Stepwise mutation of a nanobody against a DUF2492 family protein

The starting design was a nanobody (VHH) modelled against a DUF2492 family protein from Bacteroidota. It sat across a helix and neighbouring strands and loops of the target, mainly through CDR2 and CDR3. All structures and binding outcomes here were computed, with no measured affinities behind them. Residues are numbered sequentially along each chain, not by an antibody scheme.

Target sequence: MQQITKGMNNIKHIHEVIFLIEKNNEQWTPEELIEAIGNTWGADVHFGACSGNAFPKENALNFLIDRQKVVLSEEAKVALHPSMQICGGHEGF

Starting nanobody: QWQLVESGGGLVQAGGSLRLSCTASGFTVSDFIMGWYRQTAGNEREWVAAIYRSGSTNYADSVKGRFTISRDNAKNTVYLQMNSLKPEDTAVYYCAAFRLFLSSSPGFRRYWGQGTPVTVSS

Modelled complex:
């Protein structure tokens, strides 16, 4: 029961990763972010968004970069994108 | 009241330098992601540089190596040092503060200054 459904029941909104990055002061490299995600929600965590299927934590960073939510800083840390765009095209979520 | 005030813009010849300042009141700059943006007539504002709460920085490719963002927490002020200026750097420059708010209505808040015009003559 719980083994197969645990990964499917362990689904968070991808915005939770943005919250995690911000709460922790944009301090992580990409590898450190993936580790922090696993430490926070478990290695089997999956993420969903406004559209599309859920995906594993290893895909979270590229998803967020592709949506202009995050960027790598000059110090190679994952940081919030200075021109972040949210669903609906305004400054709120 | 929250306010951002830009200063230091003006007319400068190509190859020259300017230092823009952005002083905040009503909030502490180190609690926010601070950024510089620029806008030419008829276009959307273009991001130029950011300094994060950690002190990490980032730059648009078009200004990397020429512009430096910095922060003075004692003066509650963010700077943009602009060197080796080119005519294509001509724009109105805006300071902005933004942060993710996690209250009952989570959202991304961005607060803008009034802008300071920069003209780089060829």
């Amino acid at each position: 029961m719980q083994q197969i459904t645990k990964g499917m029941n362990n689904i968070k909104h991808i915005h939770e990763v943005i919250f995690l990055i911000e709460k922790n002061n944009e301090q992580w490299t990409p590898e450190e972010l993936i580790e922090a995600i696993g430490n926070t929600w478990g290695a089997d965590v999956h993420f969903g968004a406004c559209s599309g299927n859920a995906f594993p934590k290893e895909n979270a960073l590229n998803f967020l970069i592709d949506r202009q939510k995050v960027v790598l800083s000059e110090e190679a840390k994952v940081a919030l994108h200075p021109s972040m765009q949210i669903c609906g095209g305004h400054e709120g979520f | 009241q929250w306010q951002l005030v830009e200063s230091g813009g003006g007319l400068v010849q190509a190859g020259g330098s300017l230092r823009l300042s952005c002083t905040a009141s009503g909030f502490t700059v180190s609690d926010f992601i601070m950024g510089w943006y620029r806008q030419t007539a008829g276009n959307e504002r273009e991001w130029v540089a950011a300094i994060y709460r950690s002190g990490s920085t980032n730059y648009a490719d078009s200004v990397k190596g020429r512009f430096t963002i910095s922060r003075d927490n004692a003066k509650n002020t963010v700077y943009l040092q602009m060197n080796s200026l080119k005519p294509e750097d001509t724009a109105v420059y805006y300071c902005a503060a933004f942060r993710l708010f996690l209250s009952s209505s989570p959202g991304f808040r961005r607060y803008w200054g009034q802008g300071t015009p920069v003209t780089v003559s060829s």

Binder W47, A50 and F98 surrounded target P82, whose backbone hydrogen-bonded to binder Y37 and R110, while binder I33 and Y52 engaged target L80. On the helix, target E22 formed salt bridges with binder R53 and R99, and target F19 met binder L100 and L102. Binder T57, N58, Y59 and K64 held the target segment from L72 to E75. Each step mutated the incumbent, the best design so far, and was compared with it.

Following Y52V+R99K in step 1, the target was predicted to be bound worse than by the incumbent. Binder Y52 had rested against target E26 and A79 and hydrogen-bonded to the L80 backbone. Valine lacks the ring and hydroxyl for this, and lysine may have reached target E22 less well than arginine, but the variant could not be placed reliably.

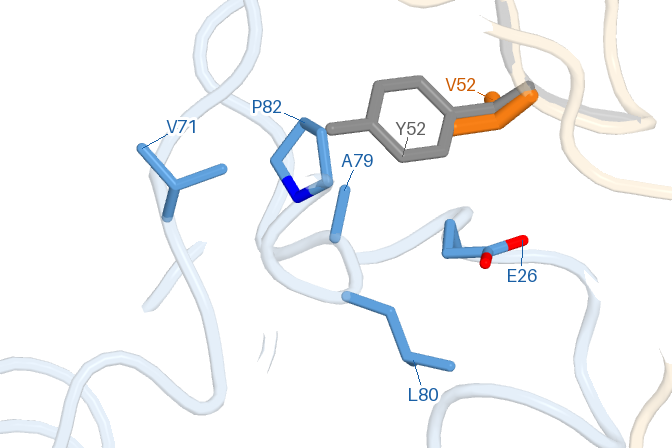
Y52V overlaid on the earlier pose, with the old side chain gray, the new one orange and target residues, including E26, A79 and L80, blue. Dashes in these pictures mark polar contacts in a single prediction; the text follows the consensus of the predictions, so the two can differ.

When S56Q+G107M was introduced in step 2, predicted binding weakened. Binder S56 had only grazed target S73, E75 and K77, and binder G107 had no stable partner. Those contacts did not explain the loss, and the new pose was uncertain.

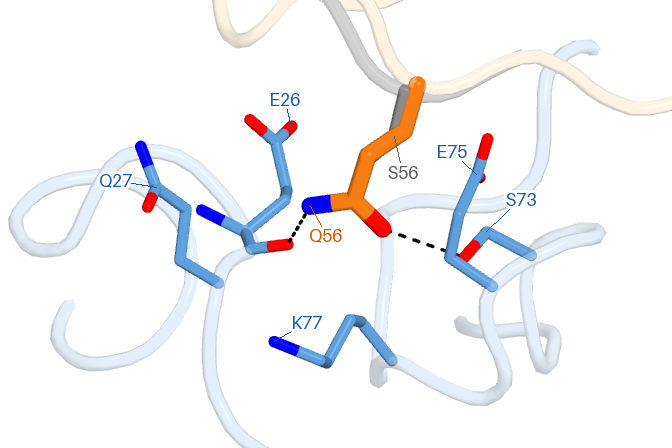
S56Q beside target S73, E75 and K77.

In step 3, N58R+F98M seemed to hurt modelled binding. Binder N58 had hydrogen-bonded to the target L72 backbone, and binder F98 had lain against target P82. No dependable pose emerged, but arginine may have been too long for the first site, or methionine a poorer partner for proline than a flat ring.

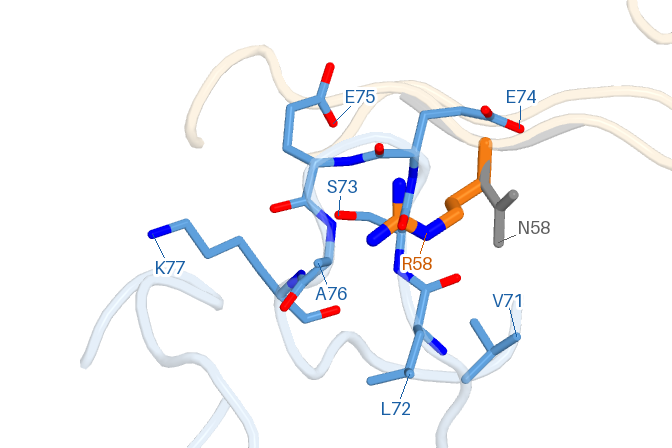
N58R overlaid on the earlier pose near target L72, S73 and E74.

Following R53K+S54R in step 4, the target was expected to be held less well. Binder R53 had linked target E22 and N25, while binder S54 had brushed target N25 and E26. Lysine's smaller hydrogen-bonding head or the added bulk next door could have been responsible, although the variant's placement was unresolved.

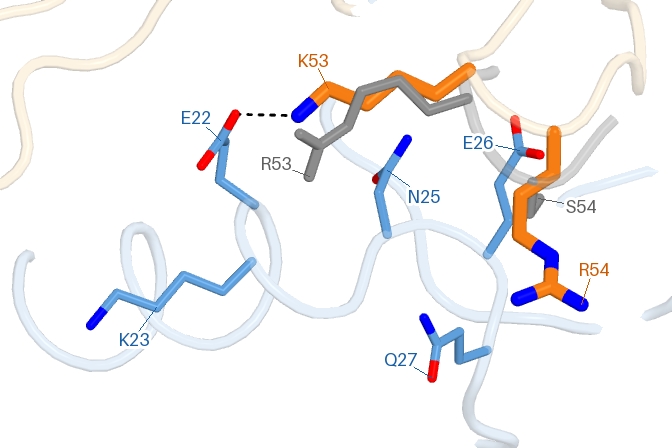
R53K+S54R beside target E22, N25 and E26.

When S56N+S103R was introduced in step 5, predicted binding improved greatly, and the variant replaced the starting design as incumbent. Binder N56 now packed against target E75, and contacts appeared between binder S54 and target Q27 and between binder L100 and target L80. Asparagine plausibly filled space that serine had left open. Binder R103 had no steady partner, but its contribution could not be separated.

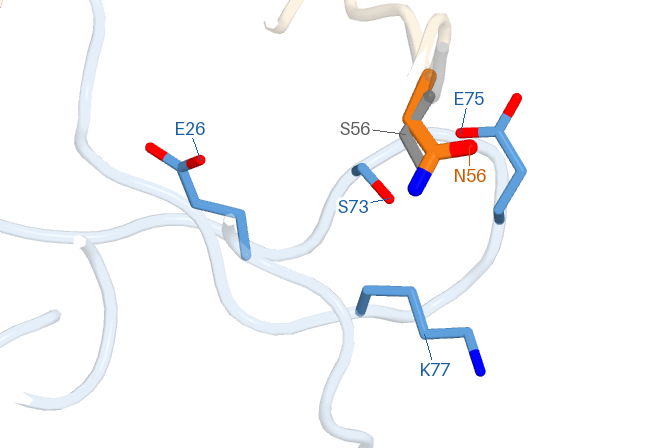
S56N beside target S73, E75 and K77.

In step 6, N56S+N58R appeared to hurt computed binding severely. It removed the asparagine lying against target E75 and the one engaging target L72 and S73, and left no reliable pose. Disturbing both may have loosened CDR2 from this segment.

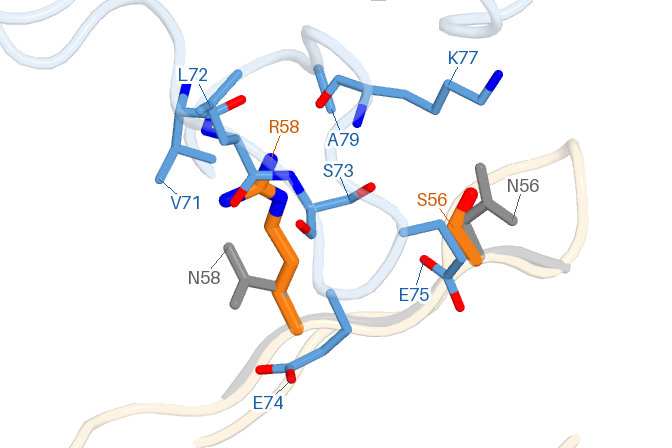
N56S+N58R overlaid on the earlier pose near target L72, S73 and E75.

Following Y59N+F98V in step 7, the target was predicted to be bound less tightly. Binder N59 scarcely reached target E74, where tyrosine had packed, and binder V98 lost steady contact with target P82. Binder F108 also exchanged target I86 for L80. Both replacements were probably too small to cover the same surfaces, although either could have dominated the loss.

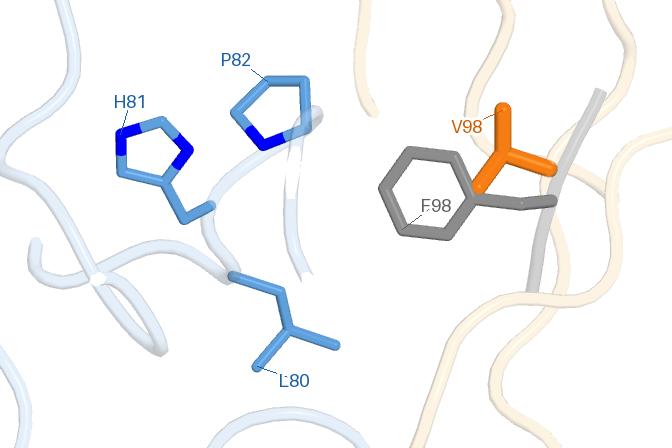
F98V beside target L80, H81 and P82.

When R53L+R110L was introduced in step 8, modelled binding weakened sharply, with no trustworthy pose. Binder R53 had bonded to target E22 and N25, and binder R110 to the backbone of target P82 and M84. Leucine side chains offer neither charge nor hydrogen-bond donors, so these polar groups presumably went unpartnered.

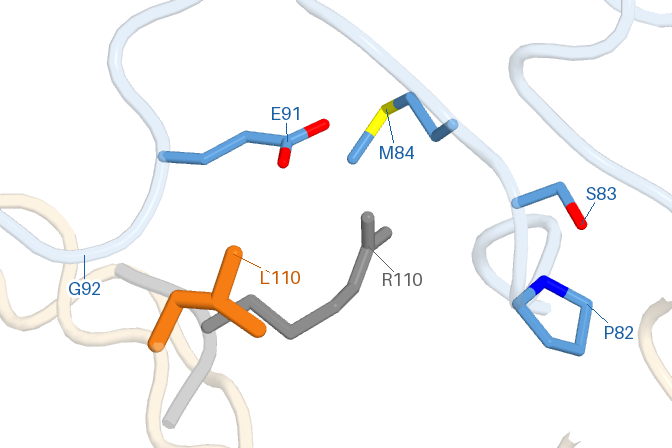
R110L overlaid on the earlier pose near target P82, S83 and M84.

In step 9, S54P+N58D seemed very damaging to predicted binding. Binder S54 had touched target Q27, and binder N58 had bonded to the target L72 backbone. Proline may have distorted CDR2, and aspartate cannot donate a side-chain hydrogen bond to a carbonyl, but the pose was too uncertain to test either idea.

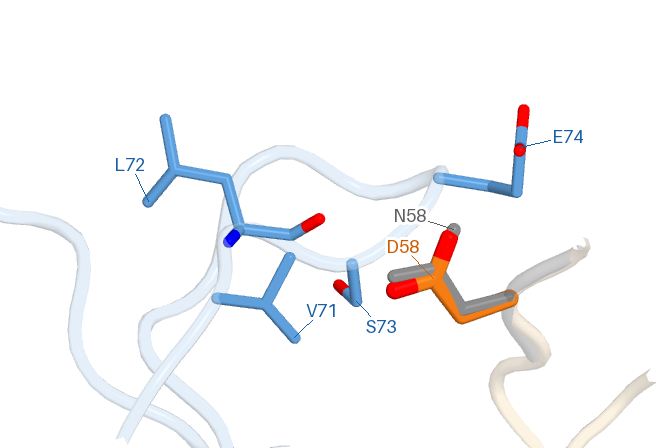
N58D overlaid on the earlier pose near target L72, S73 and E74.

Following R53K+N56S in step 10, the target was computed to be bound worse than by the incumbent. Binder K53 preserved arginine's contacts with target E22 and N25. Binder S56, however, only skimmed target S73 and E75, and binder S54 left target Q27, while binder P106 gained target I86. This suggested a cost from thinner CDR2 packing, without showing lysine to be harmless.

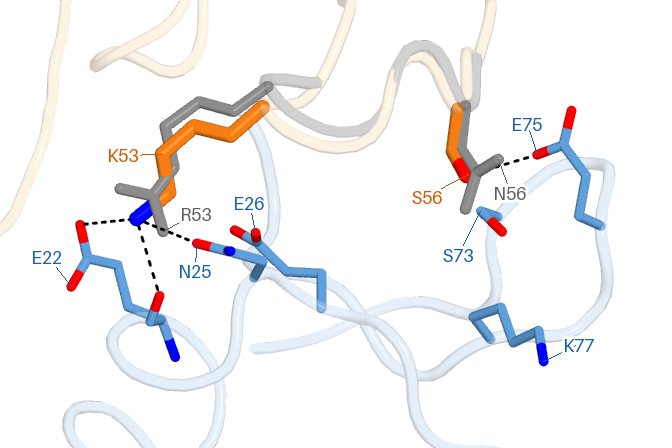
R53K+N56S beside target E22, N25, S73 and E75.

When F98K+F108L was introduced in step 11, predicted binding declined. Binder K98 hydrogen-bonded to the target P82 backbone in place of the ring's packing, and binder L108 met target E91 instead of M84, Q85 and I86. Binder A50 and R110 lost their holds on target P82, as did binder N58 on the target L72 backbone. Lysine may have competed with binder R110 and unsettled the site.

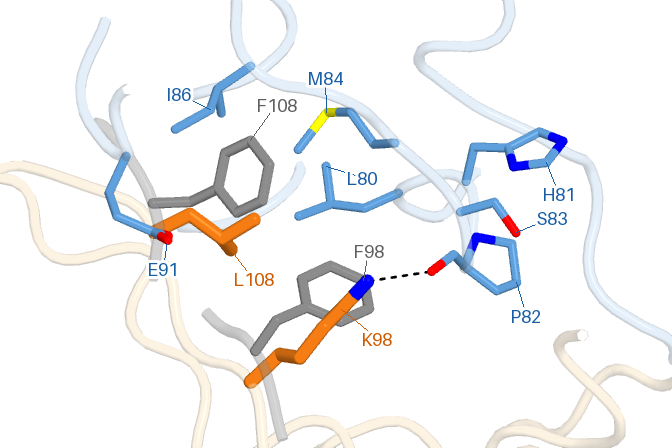
F98K+F108L beside target P82, M84, I86 and E91.

In step 12, R53N+R110K appeared to impair modelled binding greatly, leaving the pose undefined. Both replacements were polar, but asparagine could not reproduce the salt bridge to target E22, and lysine was probably less able than arginine to span the backbone of target P82 and M84.

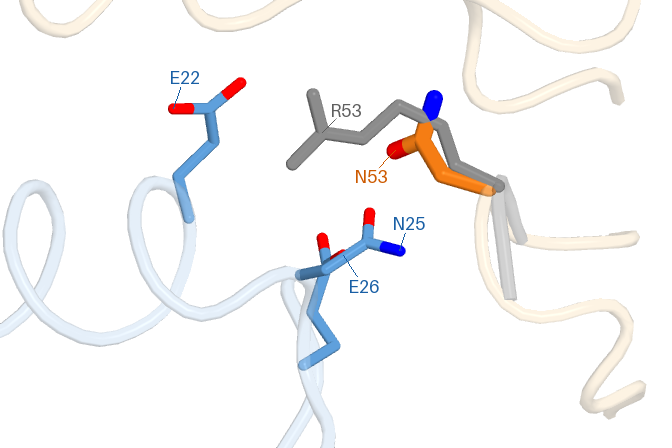
R53N overlaid on the earlier pose near target E22, N25 and E26.

Following S54N+F108L in step 13, the target was predicted to be bound better, and both mutations were carried forward. Binder N54 traded serine's contact with target Q27 for a hydrogen bond to the target N25 backbone, a plausible benefit of its amide. Binder L108 retained target M84 and I86, binder F98 gained target L80, and binder R53 stopped packing against target N25. Leucine was thus acceptable here, which pointed to F98K as the likelier liability in step 11.

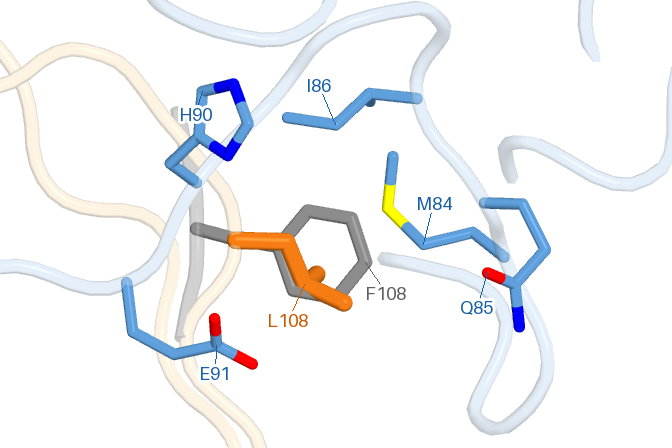
F108L beside target M84, Q85 and I86.

When I33Y+R53Y was introduced in step 14, computed binding fell steeply, and no credible pose remained. Tyrosine may have crowded the place where binder I33 met target L80, while at binder position 53 it removed the charge complementing target E22.

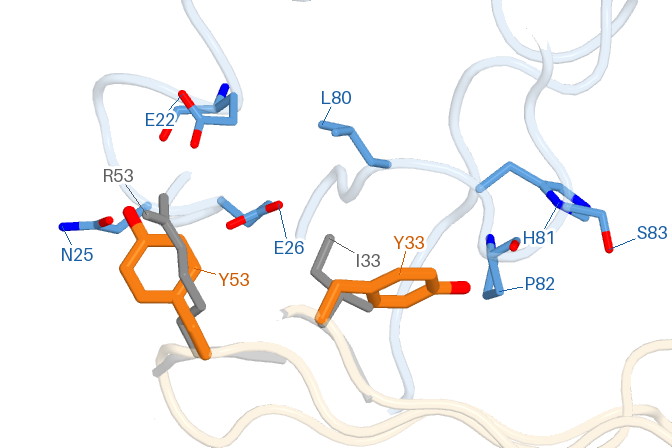
I33Y+R53Y overlaid on the earlier pose near target E22, N25 and L80.

In step 15, Y59A+P106R seemed to help predicted binding, and the variant became the incumbent. Binder A59 gave up most contact with target E74, and binder R106, replacing an unengaged proline, merely brushed target G92, so local contacts did not explain the gain. Elsewhere, binder R53 and R103 formed salt bridges with target E26 and E16, respectively, and binder F98 reached target M84. These perhaps outweighed the contacts lost by binder K64, L100 and L102 with target E74, L80 and F19. Binder Y59 was dispensable here, casting suspicion on F98V in step 7.

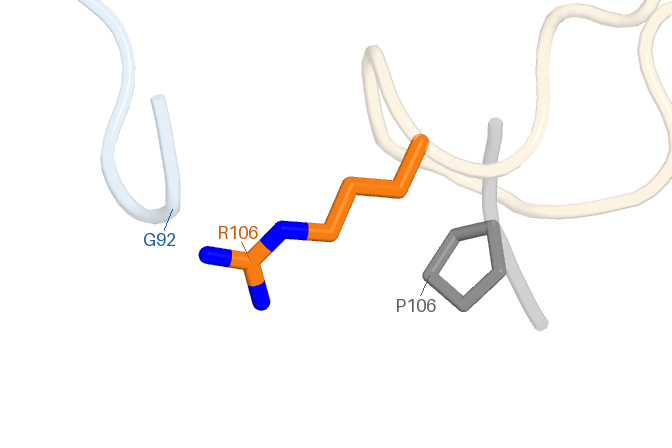
P106R near target G92, with the old binder overlaid on the new pose.

Following A59I+F101P in step 16, the target was expected to be bound better than by the incumbent, and both mutations were kept. Binder I59 packed against target E74 and hydrogen-bonded to it through its own backbone, and binder K64 regained its salt bridge there. Binder P101 lightly touched target F19, whereas phenylalanine had lacked a stable partner. Binder W47 and L100 gained target H81 and I18, while binder R53, N58 and F98 lost contacts with target E26, S73 and L80. Isoleucine may have restored useful packing, and proline may have stiffened CDR3.

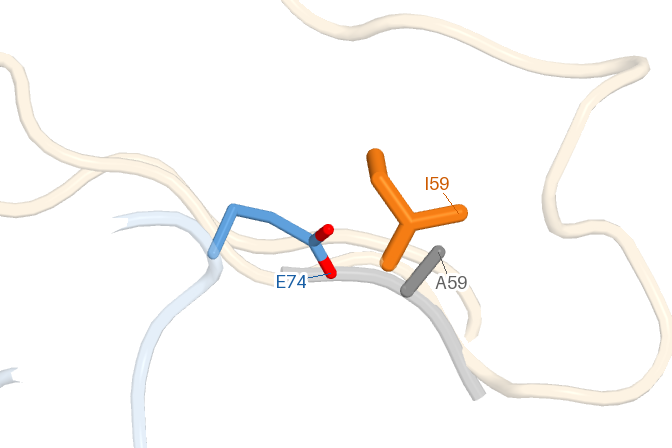
A59I beside target E74.

When I33V+R110I was introduced in step 17, predicted binding was greatly weakened, and the variant could not be positioned with confidence. Valine shortened the side chain facing target L80, and isoleucine could not supply arginine's hydrogen bonds to the backbone of target P82 and M84. The latter seemed the more drastic change, but neither was tested alone.

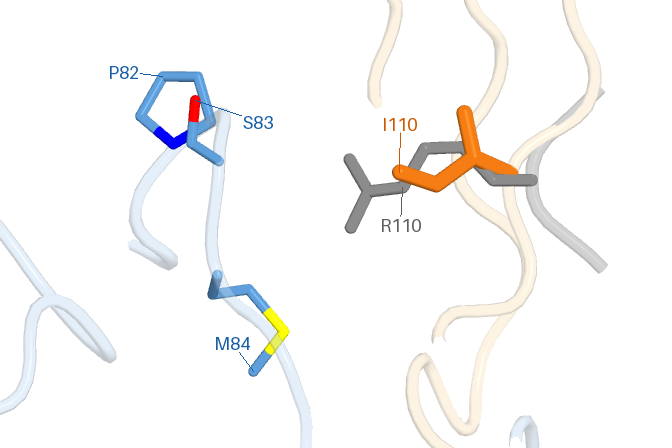
R110I overlaid on the earlier pose near target P82, S83 and M84.

The best design overall came from step 16 and carried S54N+S56N+Y59I+F101P+S103R+P106R+F108L. It was predicted to bind far better than the starting design, with a confidently modelled interface.

Final nanobody: QWQLVESGGGLVQAGGSLRLSCTASGFTVSDFIMGWYRQTAGNEREWVAAIYRNGNTNIADSVKGRFTISRDNAKNTVYLQMNSLKPEDTAVYYCAAFRLPLRSSRGLRRYWGQGTPVTVSS

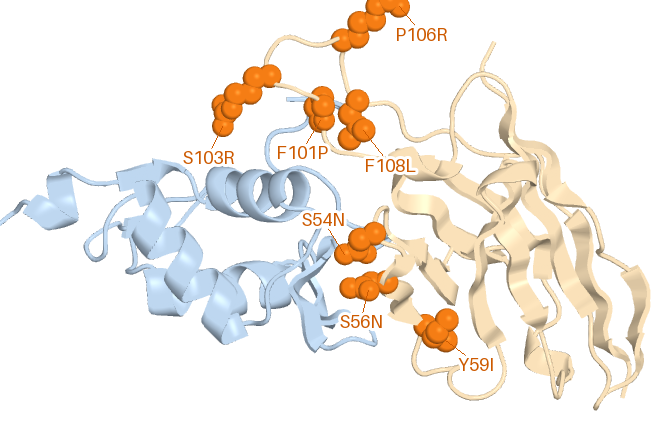
The final complex, with the target pale blue, the binder pale orange and side chains differing from the start as orange spheres.

Taken together, the predictions favored hydrophobic binder side chains around target L80 to M84, supplied by I33, W47, A50, an aromatic F98 and L100, which also reached target I18 and F19. The backbone of that loop region suited hydrogen-bonding partners, namely binder Y37, Y52 and R110. Acidic target E22, E16 and E74 were matched by positive charges at binder R53, R103 and K64. The favored CDR2 placed asparagines at 54 and 56 against target N25 and E75, with binder T57 and I59 making backbone hydrogen bonds to target E74.

The predictions disfavored every variant that replaced binder I33, Y52, R53, N58, F98 or R110, always strongly for R110, although the N58 hydrogen bond was not among the final contacts. Because mutations came in pairs, these preferences remained inferences. They argued for keeping the aromatic and arginine anchors and varying the positions around them.